Recognition of an ArsR family regulator by an antibody Fv

This site on an ArsR family transcriptional regulator from Nitrososphaeria poses a mixed chemical problem. Its helices and strands present aromatic and aliphatic side chains near lysines, so a binder must cover nonpolar surface while accommodating charge. All structures and binding changes described here come from computation, not experiment.

Target: MLIINNNELKQNILTALADKEMLKILNLSMYNSKSVNDLIRESDISYTTVYRKIKWLLDKELLVIDKINLSPEGKKFTTFRSVLRSIVIRYKQNEIIVEAEKNVDLIGKIGGHFFSIHNTM

Starting Fv: VH: QVQLVQSGAEVKKPGASVKVSCKASGYSIKYLEIHWVRQAPGQRLEWMGWILGFNGETKYSQKFQGRVTITRDTSASTAYMELSSLRSEDTAVYYCAGASLIPGPLNSDAYWGQGTLVTVSS VL: DIQMTQSPSTLSASVGDRVTITCRASQSINDVLAWYQQKPGKAPKLLIYDADNLESGVPSRFSGSGSGTEFTLTISSLQPDDFATYYCQQGYEEPLTFGQGTKVEIK

This is the structural model for those sequences.
Amino acid sequence: MLIINNNELKQNILTALADKEMLKILNLSMYNSKSVNDLIRESDISYTTVYRKIKWLLDKELLVIDKINLSPEGKKFTTFRSVLRSIVIRYKQNEIIVEAEKNVDLIGKIGGHFFSIHNTM
Amino acid sequence: QVQLVQSGAEVKKPGASVKVSCKASGYSIKYLEIHWVRQAPGQRLEWMGWILGFNGETKYSQKFQGRVTITRDTSASTAYMELSSLRSEDTAVYYCAGASLIPGPLNSDAYWGQGTLVTVSS
Amino acid sequence: DIQMTQSPSTLSASVGDRVTITCRASQSINDVLAWYQQKPGKAPKLLIYDADNLESGVPSRFSGSGSGTEFTLTISSLQPDDFATYYCQQGYEEPLTFGQGTKVEIK
């Protein structure tokens, strides 16, 4: 578990956890690579909402592109993974402390450089 | 709106190298697959290769393997194509073209740069 | 490599004409075919993707059809803005390949 010291990242984590649909997306993609279609099917959230929330999660670096896949029809499609696995939030004496466990399999991708900078605050 | 803006025209001598840039605005290049294609005067478009913005993985056309290098700088939101050992046959307009790695509900999400003329002459 | 062959190479037409351009792939590409319009000095503009899907902002007079090895771009009523060169492109396997183009000229 690492303490998240970056205030912007901390705020974005709290925002995502407070959003039921974002939380579903993160949970579904925590241990398995998920396409947009996988997320729609498994979450029962509309396509436009899943697309919008995936984009937000990618922009805030809480979700990453994991793989570019090839369908049987010969079309490329993207699958995604949550950057974080375990998140613990403590509120004590007007202070919010966020601790998170990185998804180790993603360290060699975009997320590794991001967490190196923000986790050493 | 996503825009791809390329560097300006270049005149090179045979044997030199050229590096063309392609800057993405309105969308981070890390969410794009950037292709490079060229078009010699009066000829069809010819695919040279692609780069994935998010991880830097590349694929090159076998015709250009060994002479072309495609790179990107995510902090500058810019892709680059470098072609070495230039010959007169390399005179062409060079285009970058981007495809979004995150499918939108309404569009194919394909974007083209304005093109960069590279002239190779003695 | 998958070779793409267009016909005709040049087409003379008048405003209001129905224009049909064909594209043949040397092997099946399913429906992974795009059509582009290109005017002199300009980058290609995407018209049709996946054989028959109209790109957003492209006039409805443009349509595409086909699958496998044979594909068609149709302009139902040619307009002055449509005089250009048209290319097909397969995206099924690398290297990505383009047709030789069809120039649509004023009759």

Numbering is sequential along each chain. H: and L: mark the antibody's heavy and light chains, and unprefixed residues belong to the target. Initially, H:Leu52, H:Phe54 and H:Leu101 cover the patch formed by Ile65 and Ile68, while antibody carboxylates pair with Lys75 and Lys76. Each step alters the parent sequence, the best design so far.

With isoleucine in place of L:Val32 and serine in place of L:Glu93, predicted affinity increases. The pose shifts, and the longer isoleucine reaches Gly74 as well as Lys75. Position L:93 makes no lasting contact before or after. Better packing is plausible, though neither mutation is isolated. Both are carried forward.

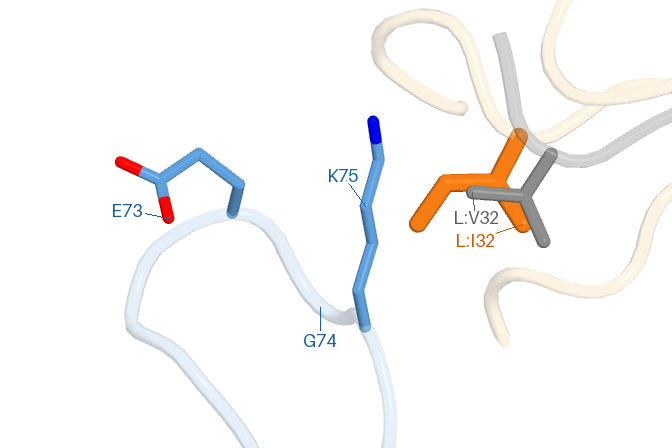
Isoleucine in place of L:Val32 near Gly74 and Lys75, with the old side chain gray, the new orange and target residues blue. Only one of the repeated predictions is pictured each time, with dashes for its possible hydrogen bonds; the text goes by what most predictions agree on, which may be fewer bonds.

Tyrosine in place of H:Pro103 and aspartate in place of H:Gly104 decrease predicted affinity. In an altered pose, H:103 trades Val36 for Asn119, and the aspartate lies against Tyr51, which H:Pro105 leaves. Pressing a carboxylate against an aromatic ring may be costly, as may losing glycine's flexibility. The parent sequence stands.

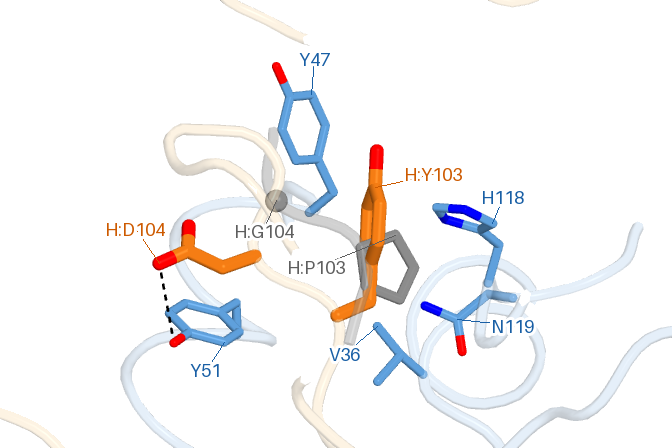
Tyrosine in place of H:Pro103 and aspartate in place of H:Gly104, with Val36, Tyr51 and Asn119.

Threonine in place of H:Pro103 increases predicted affinity and is retained. Whereas proline meets Val36, threonine takes over Tyr51 from H:Pro105. H:Leu106 now rests against Lys76 and Phe77, and H:Asn107 hydrogen-bonds to the Gly74 backbone. Removing the proline ring probably lets the loop settle along the target.

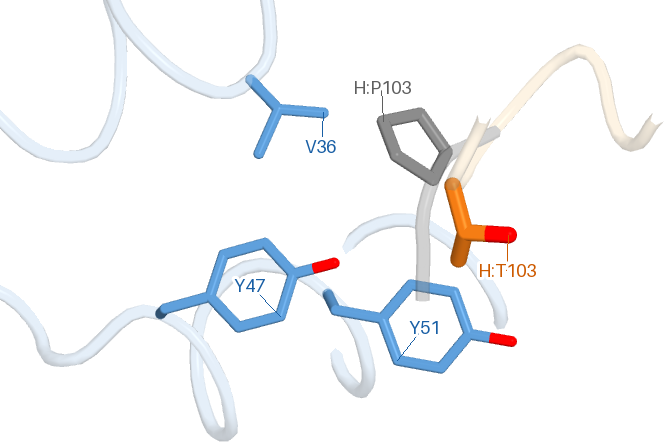
Threonine in place of H:Pro103, with Val36, Tyr47 and Tyr51.

With threonine in place of H:Ser28, predicted affinity decreases sharply. Neither residue steadily touches the target, yet H:Leu52 and H:Leu101 lose Ile68, and H:Thr103 loses Tyr51. The contacts do not explain how an added methyl group acts so far away. Serine stays.

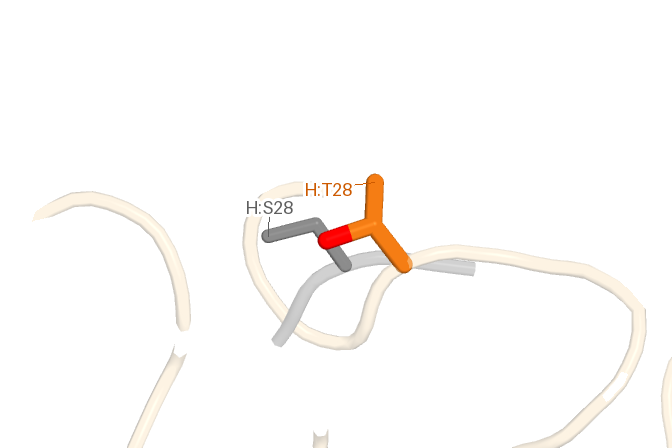
Threonine in place of H:Ser28, with no target residue near enough to draw.

Alanine in place of H:Leu52 brings a large decrease in predicted affinity and is discarded. Its methyl group scarcely reaches Ile68, which leucine covers. The third heavy-chain loop also gains packing on Thr78, Phe80 and Tyr47 while losing contacts with Tyr51, Lys76 and Phe77, so the cost may be partly indirect.

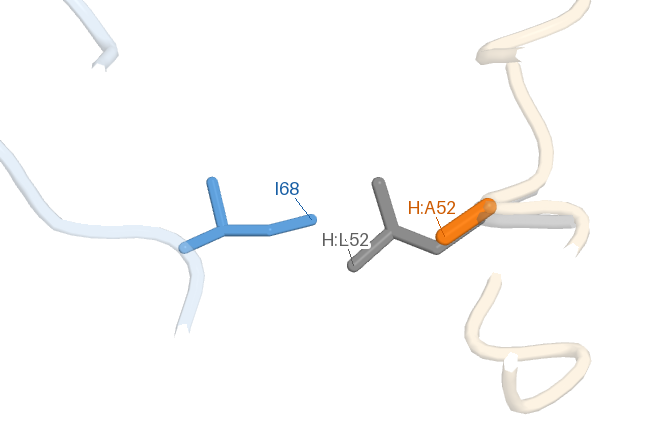
Alanine in place of H:Leu52, beside Ile68.

The next step puts glycine in place of H:Tyr31 and phenylalanine in place of H:Leu52, and predicted affinity decreases steeply. The original residues engage Leu58 and Ile68, respectively, but the variant cannot be placed reliably on the target. Lost tyrosine packing and crowding by phenylalanine therefore remain conjectures. Neither mutation is kept.

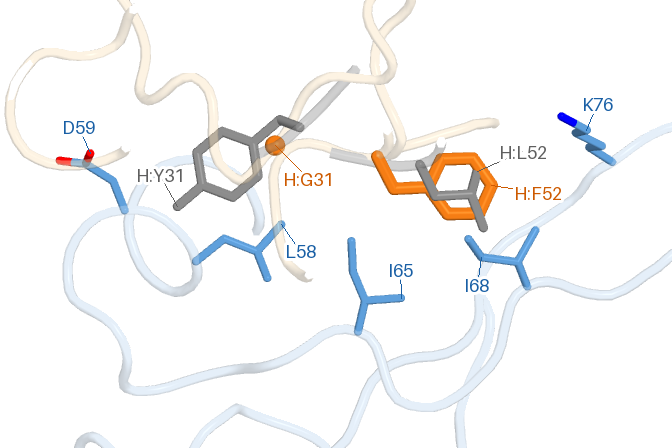
Glycine in place of H:Tyr31 and phenylalanine in place of H:Leu52, with Leu58 and Ile68.

Glutamine in place of H:Leu101 greatly decreases predicted affinity. The backbone hydrogen bond to Thr78 and the contact with Ile65 survive, but the pose moves and both H:101 and H:Leu52 lose Ile68. A polar amide appears to suit this hydrocarbon patch poorly, despite new packing by H:Ile102 and H:Pro105. Leucine remains.

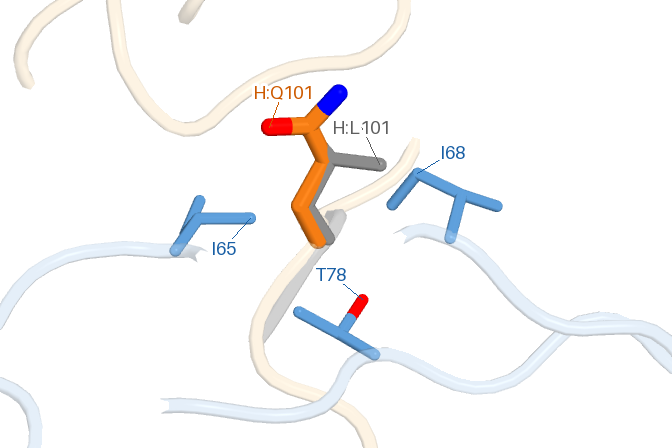
Glutamine in place of H:Leu101, with Ile65, Ile68 and Thr78.

With leucine in place of H:Lys30 and glutamate in place of H:Leu52, predicted affinity decreases markedly, and the pair is dropped. Leucine loses the lysine's glancing contacts. Glutamate still lies against Ile68, probably shedding water without a compensating charge. The Fv also repositions, and its losses include the contact of H:Phe54 with Ile68.

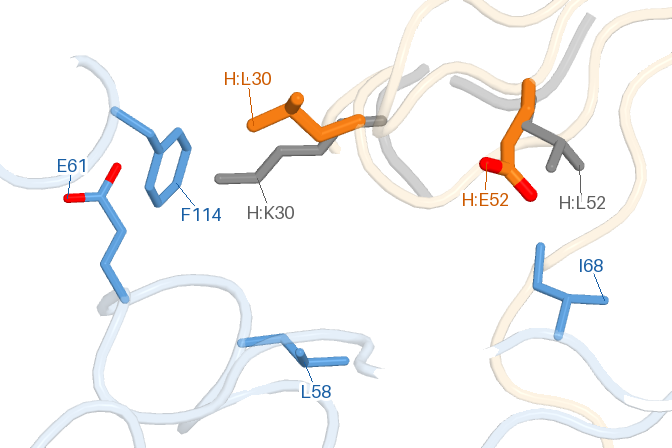
Leucine in place of H:Lys30 and glutamate in place of H:Leu52, with Leu58, Glu61 and Ile68.

Threonine in place of H:Lys30 and leucine in place of H:Asp109 increase predicted affinity, and both enter the parent sequence. Lysine grazes Leu58, Glu61 and Ile65, threonine only Ile65, and neither residue at H:109 holds a target contact. The benefit may be indirect, since H:Tyr31 gains packing against Asp59, but it cannot be assigned to either mutation.

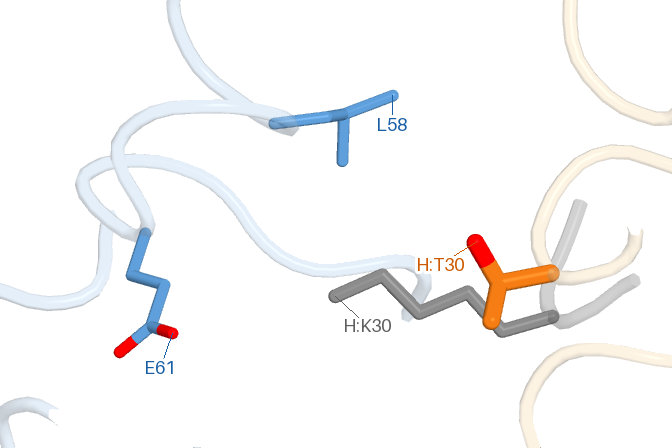
Threonine in place of H:Lys30, with Leu58 and Glu61.

Given threonine in place of H:Tyr31 and asparagine in place of H:Leu101, predicted affinity decreases sharply. Threonine gives up the tyrosine's hold on Lys55, Leu58 and Asp59. Asparagine preserves the backbone bond to Thr78 but leaves Ile65 and Ile68. Shorter polar side chains seem unable to cover these surfaces, and the parent sequence is unchanged.

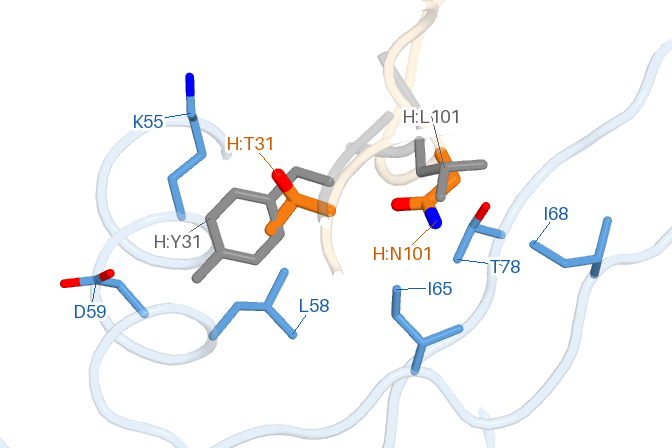
Threonine in place of H:Tyr31 and asparagine in place of H:Leu101, with Leu58, Asp59, Ile65 and Ile68.

Tyrosine in place of H:Thr103 and glutamine in place of L:Asp31 leave predicted affinity about level and are not adopted. Tyrosine maintains contact with Tyr51, while glutamine forfeits a salt bridge to Lys75. That bridge may be dispensable because L:Asp50 also pairs with the lysine, or the mutations may offset each other.

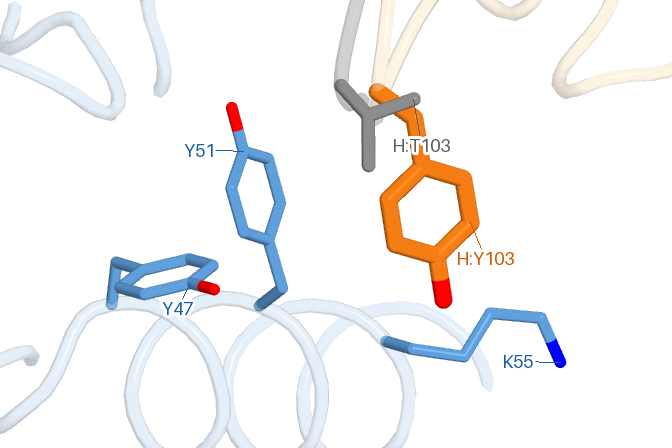
Tyrosine in place of H:Thr103, with Tyr47, Tyr51 and Lys55.

With aspartate in place of H:Glu33 and glycine in place of L:Glu94, predicted affinity decreases. Aspartate conserves charge but loses the salt bridge to Lys76, presumably for lack of reach, and glycine removes a marginal contact with that lysine. Some packing on Asp59, Ile68 and Tyr51 also disappears. Both glutamates stay.

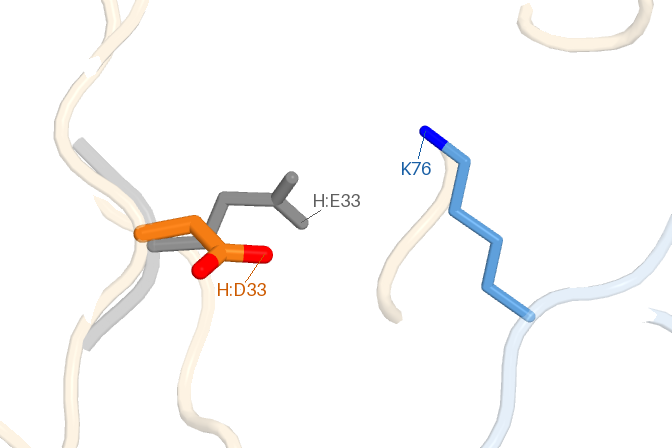
Aspartate in place of H:Glu33, with Lys76.

Glutamate in place of H:Leu106 and tyrosine in place of L:Asp50 make little difference to predicted affinity. Glutamate remains against Lys76 and Phe77 and adds hydrogen bonds to Thr78, whereas tyrosine touches Lys75 without the former salt bridge. Gain and loss may cancel, and the parent sequence continues.

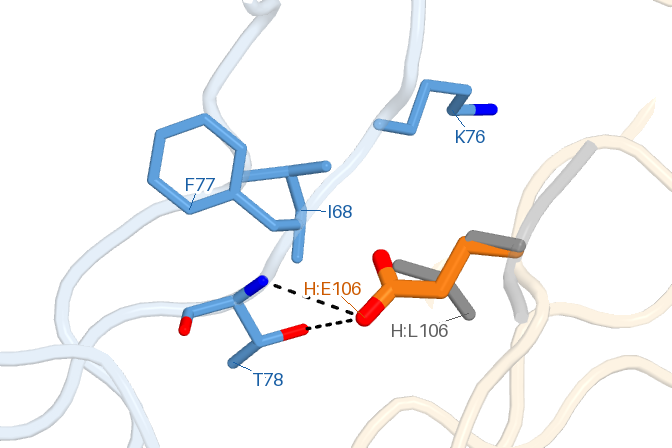
Glutamate in place of H:Leu106, with Lys76, Phe77 and Thr78.

Alanine in place of H:Leu52 recurs, now alongside H:Thr30 and H:Leu109, and predicted affinity holds roughly steady. Contact with Ile68 again fades, but H:Phe54 gains Asp66 and Lys67, and H:Asn107 rearranges its hydrogen bonds. The added packing may compensate, so the need for leucine appears to depend on the surrounding sequence. Alanine is not adopted.

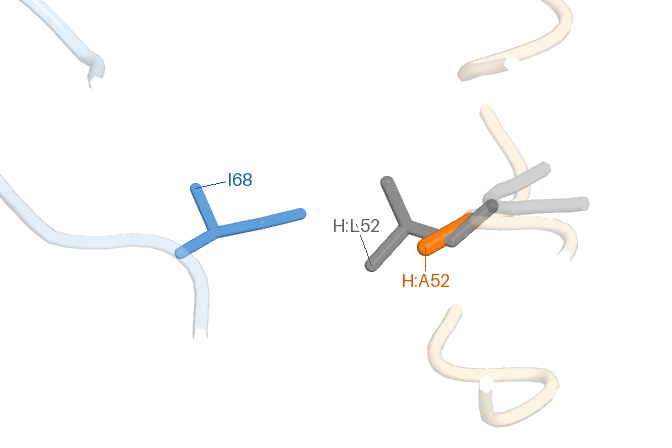
Alanine in place of H:Leu52, shown with Ile68.

Glutamate in place of H:Phe54 and isoleucine in place of H:Thr103 lower predicted affinity and are set aside. Phenylalanine covers Ile65 and Ile68, whereas glutamate merely brushes Ile65. Isoleucine keeps Tyr51 and adds a backbone hydrogen bond to it, making the lost ring the likelier, though unproven, cause.

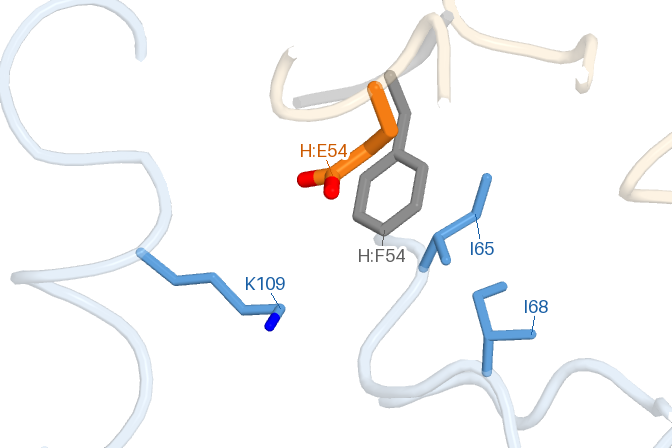
Glutamate in place of H:Phe54, with Ile65, Ile68 and Lys109.

With threonine in place of H:Tyr27 and phenylalanine in place of L:Tyr92, predicted affinity is essentially unchanged. Threonine loses a hydrogen bond to Tyr51 and most contact with Lys55, while phenylalanine covers Gly74 as tyrosine does. Neither phenolic hydroxyl seems essential, but the parent sequence stands.

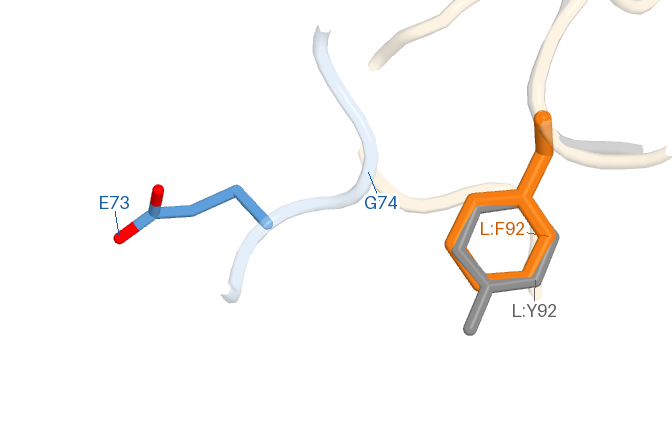
Phenylalanine in place of L:Tyr92, with Glu73 and Gly74.

Tryptophan in place of H:Tyr31 and glutamate in place of L:Asp31 give much the same predicted affinity and are not carried forward. Tryptophan retains Leu58 and a hydrogen bond to Asp59, trading packing on Lys55 and Asp59 for Ile65. Glutamate preserves the Lys75 salt bridge. Conserved chemistry probably explains the tolerance.

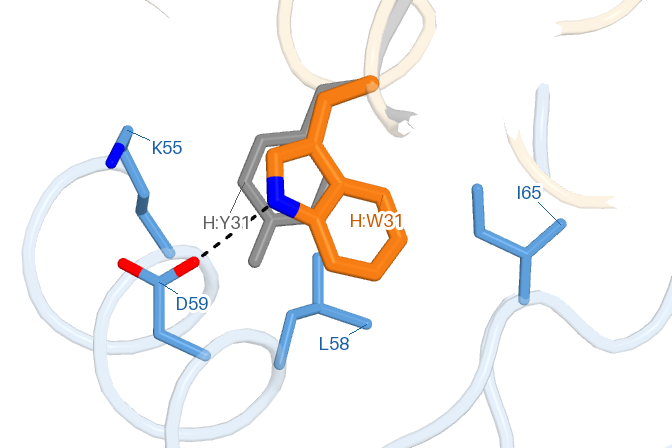
Tryptophan in place of H:Tyr31, with Lys55, Leu58, Asp59 and Ile65.

The best design carries H:Thr30, H:Thr103, H:Leu109, L:Ile32 and L:Ser93. Its predicted affinity is far above that of the starting Fv, and its interface is modelled with confidence.

Final Fv: VH: QVQLVQSGAEVKKPGASVKVSCKASGYSITYLEIHWVRQAPGQRLEWMGWILGFNGETKYSQKFQGRVTITRDTSASTAYMELSSLRSEDTAVYYCAGASLITGPLNSLAYWGQGTLVTVSS VL: DIQMTQSPSTLSASVGDRVTITCRASQSINDILAWYQQKPGKAPKLLIYDADNLESGVPSRFSGSGSGTEFTLTISSLQPDDFATYYCQQGYSEPLTFGQGTKVEIK

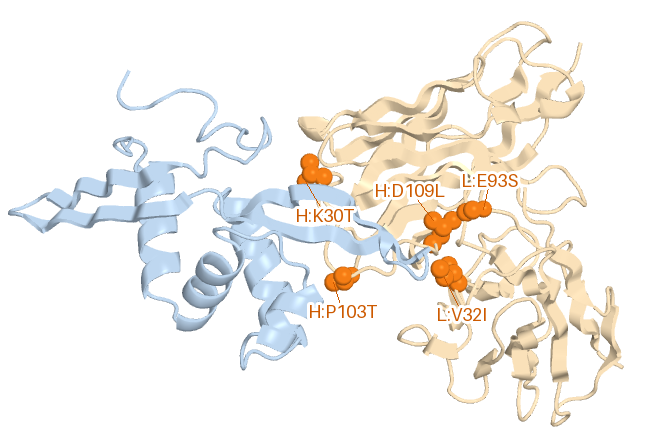
The whole complex, with the target pale blue, the binder pale orange and side chains that differ from the start as orange spheres.

The predictions favor nonpolar cover for Ile65 and Ile68, most clearly from leucine at H:101 and probably from phenylalanine at H:54, with leucine at H:52 mattering according to context. Along the helical surface, they favor an aromatic residue at H:31 that meets Leu58 and hydrogen-bonds to Asp59, and threonine over proline at H:103, against Tyr51. Near the lysines, they favor a carboxylate at H:33 long enough to reach Lys76, an acidic partner for Lys75 at L:31 or L:50, and packing around Gly74 from an aliphatic L:32 and an aromatic L:92. They argue against polar or charged side chains on the isoleucine patch, small residues at H:31, and threonine at H:28, even though that position makes no steady contact with the target.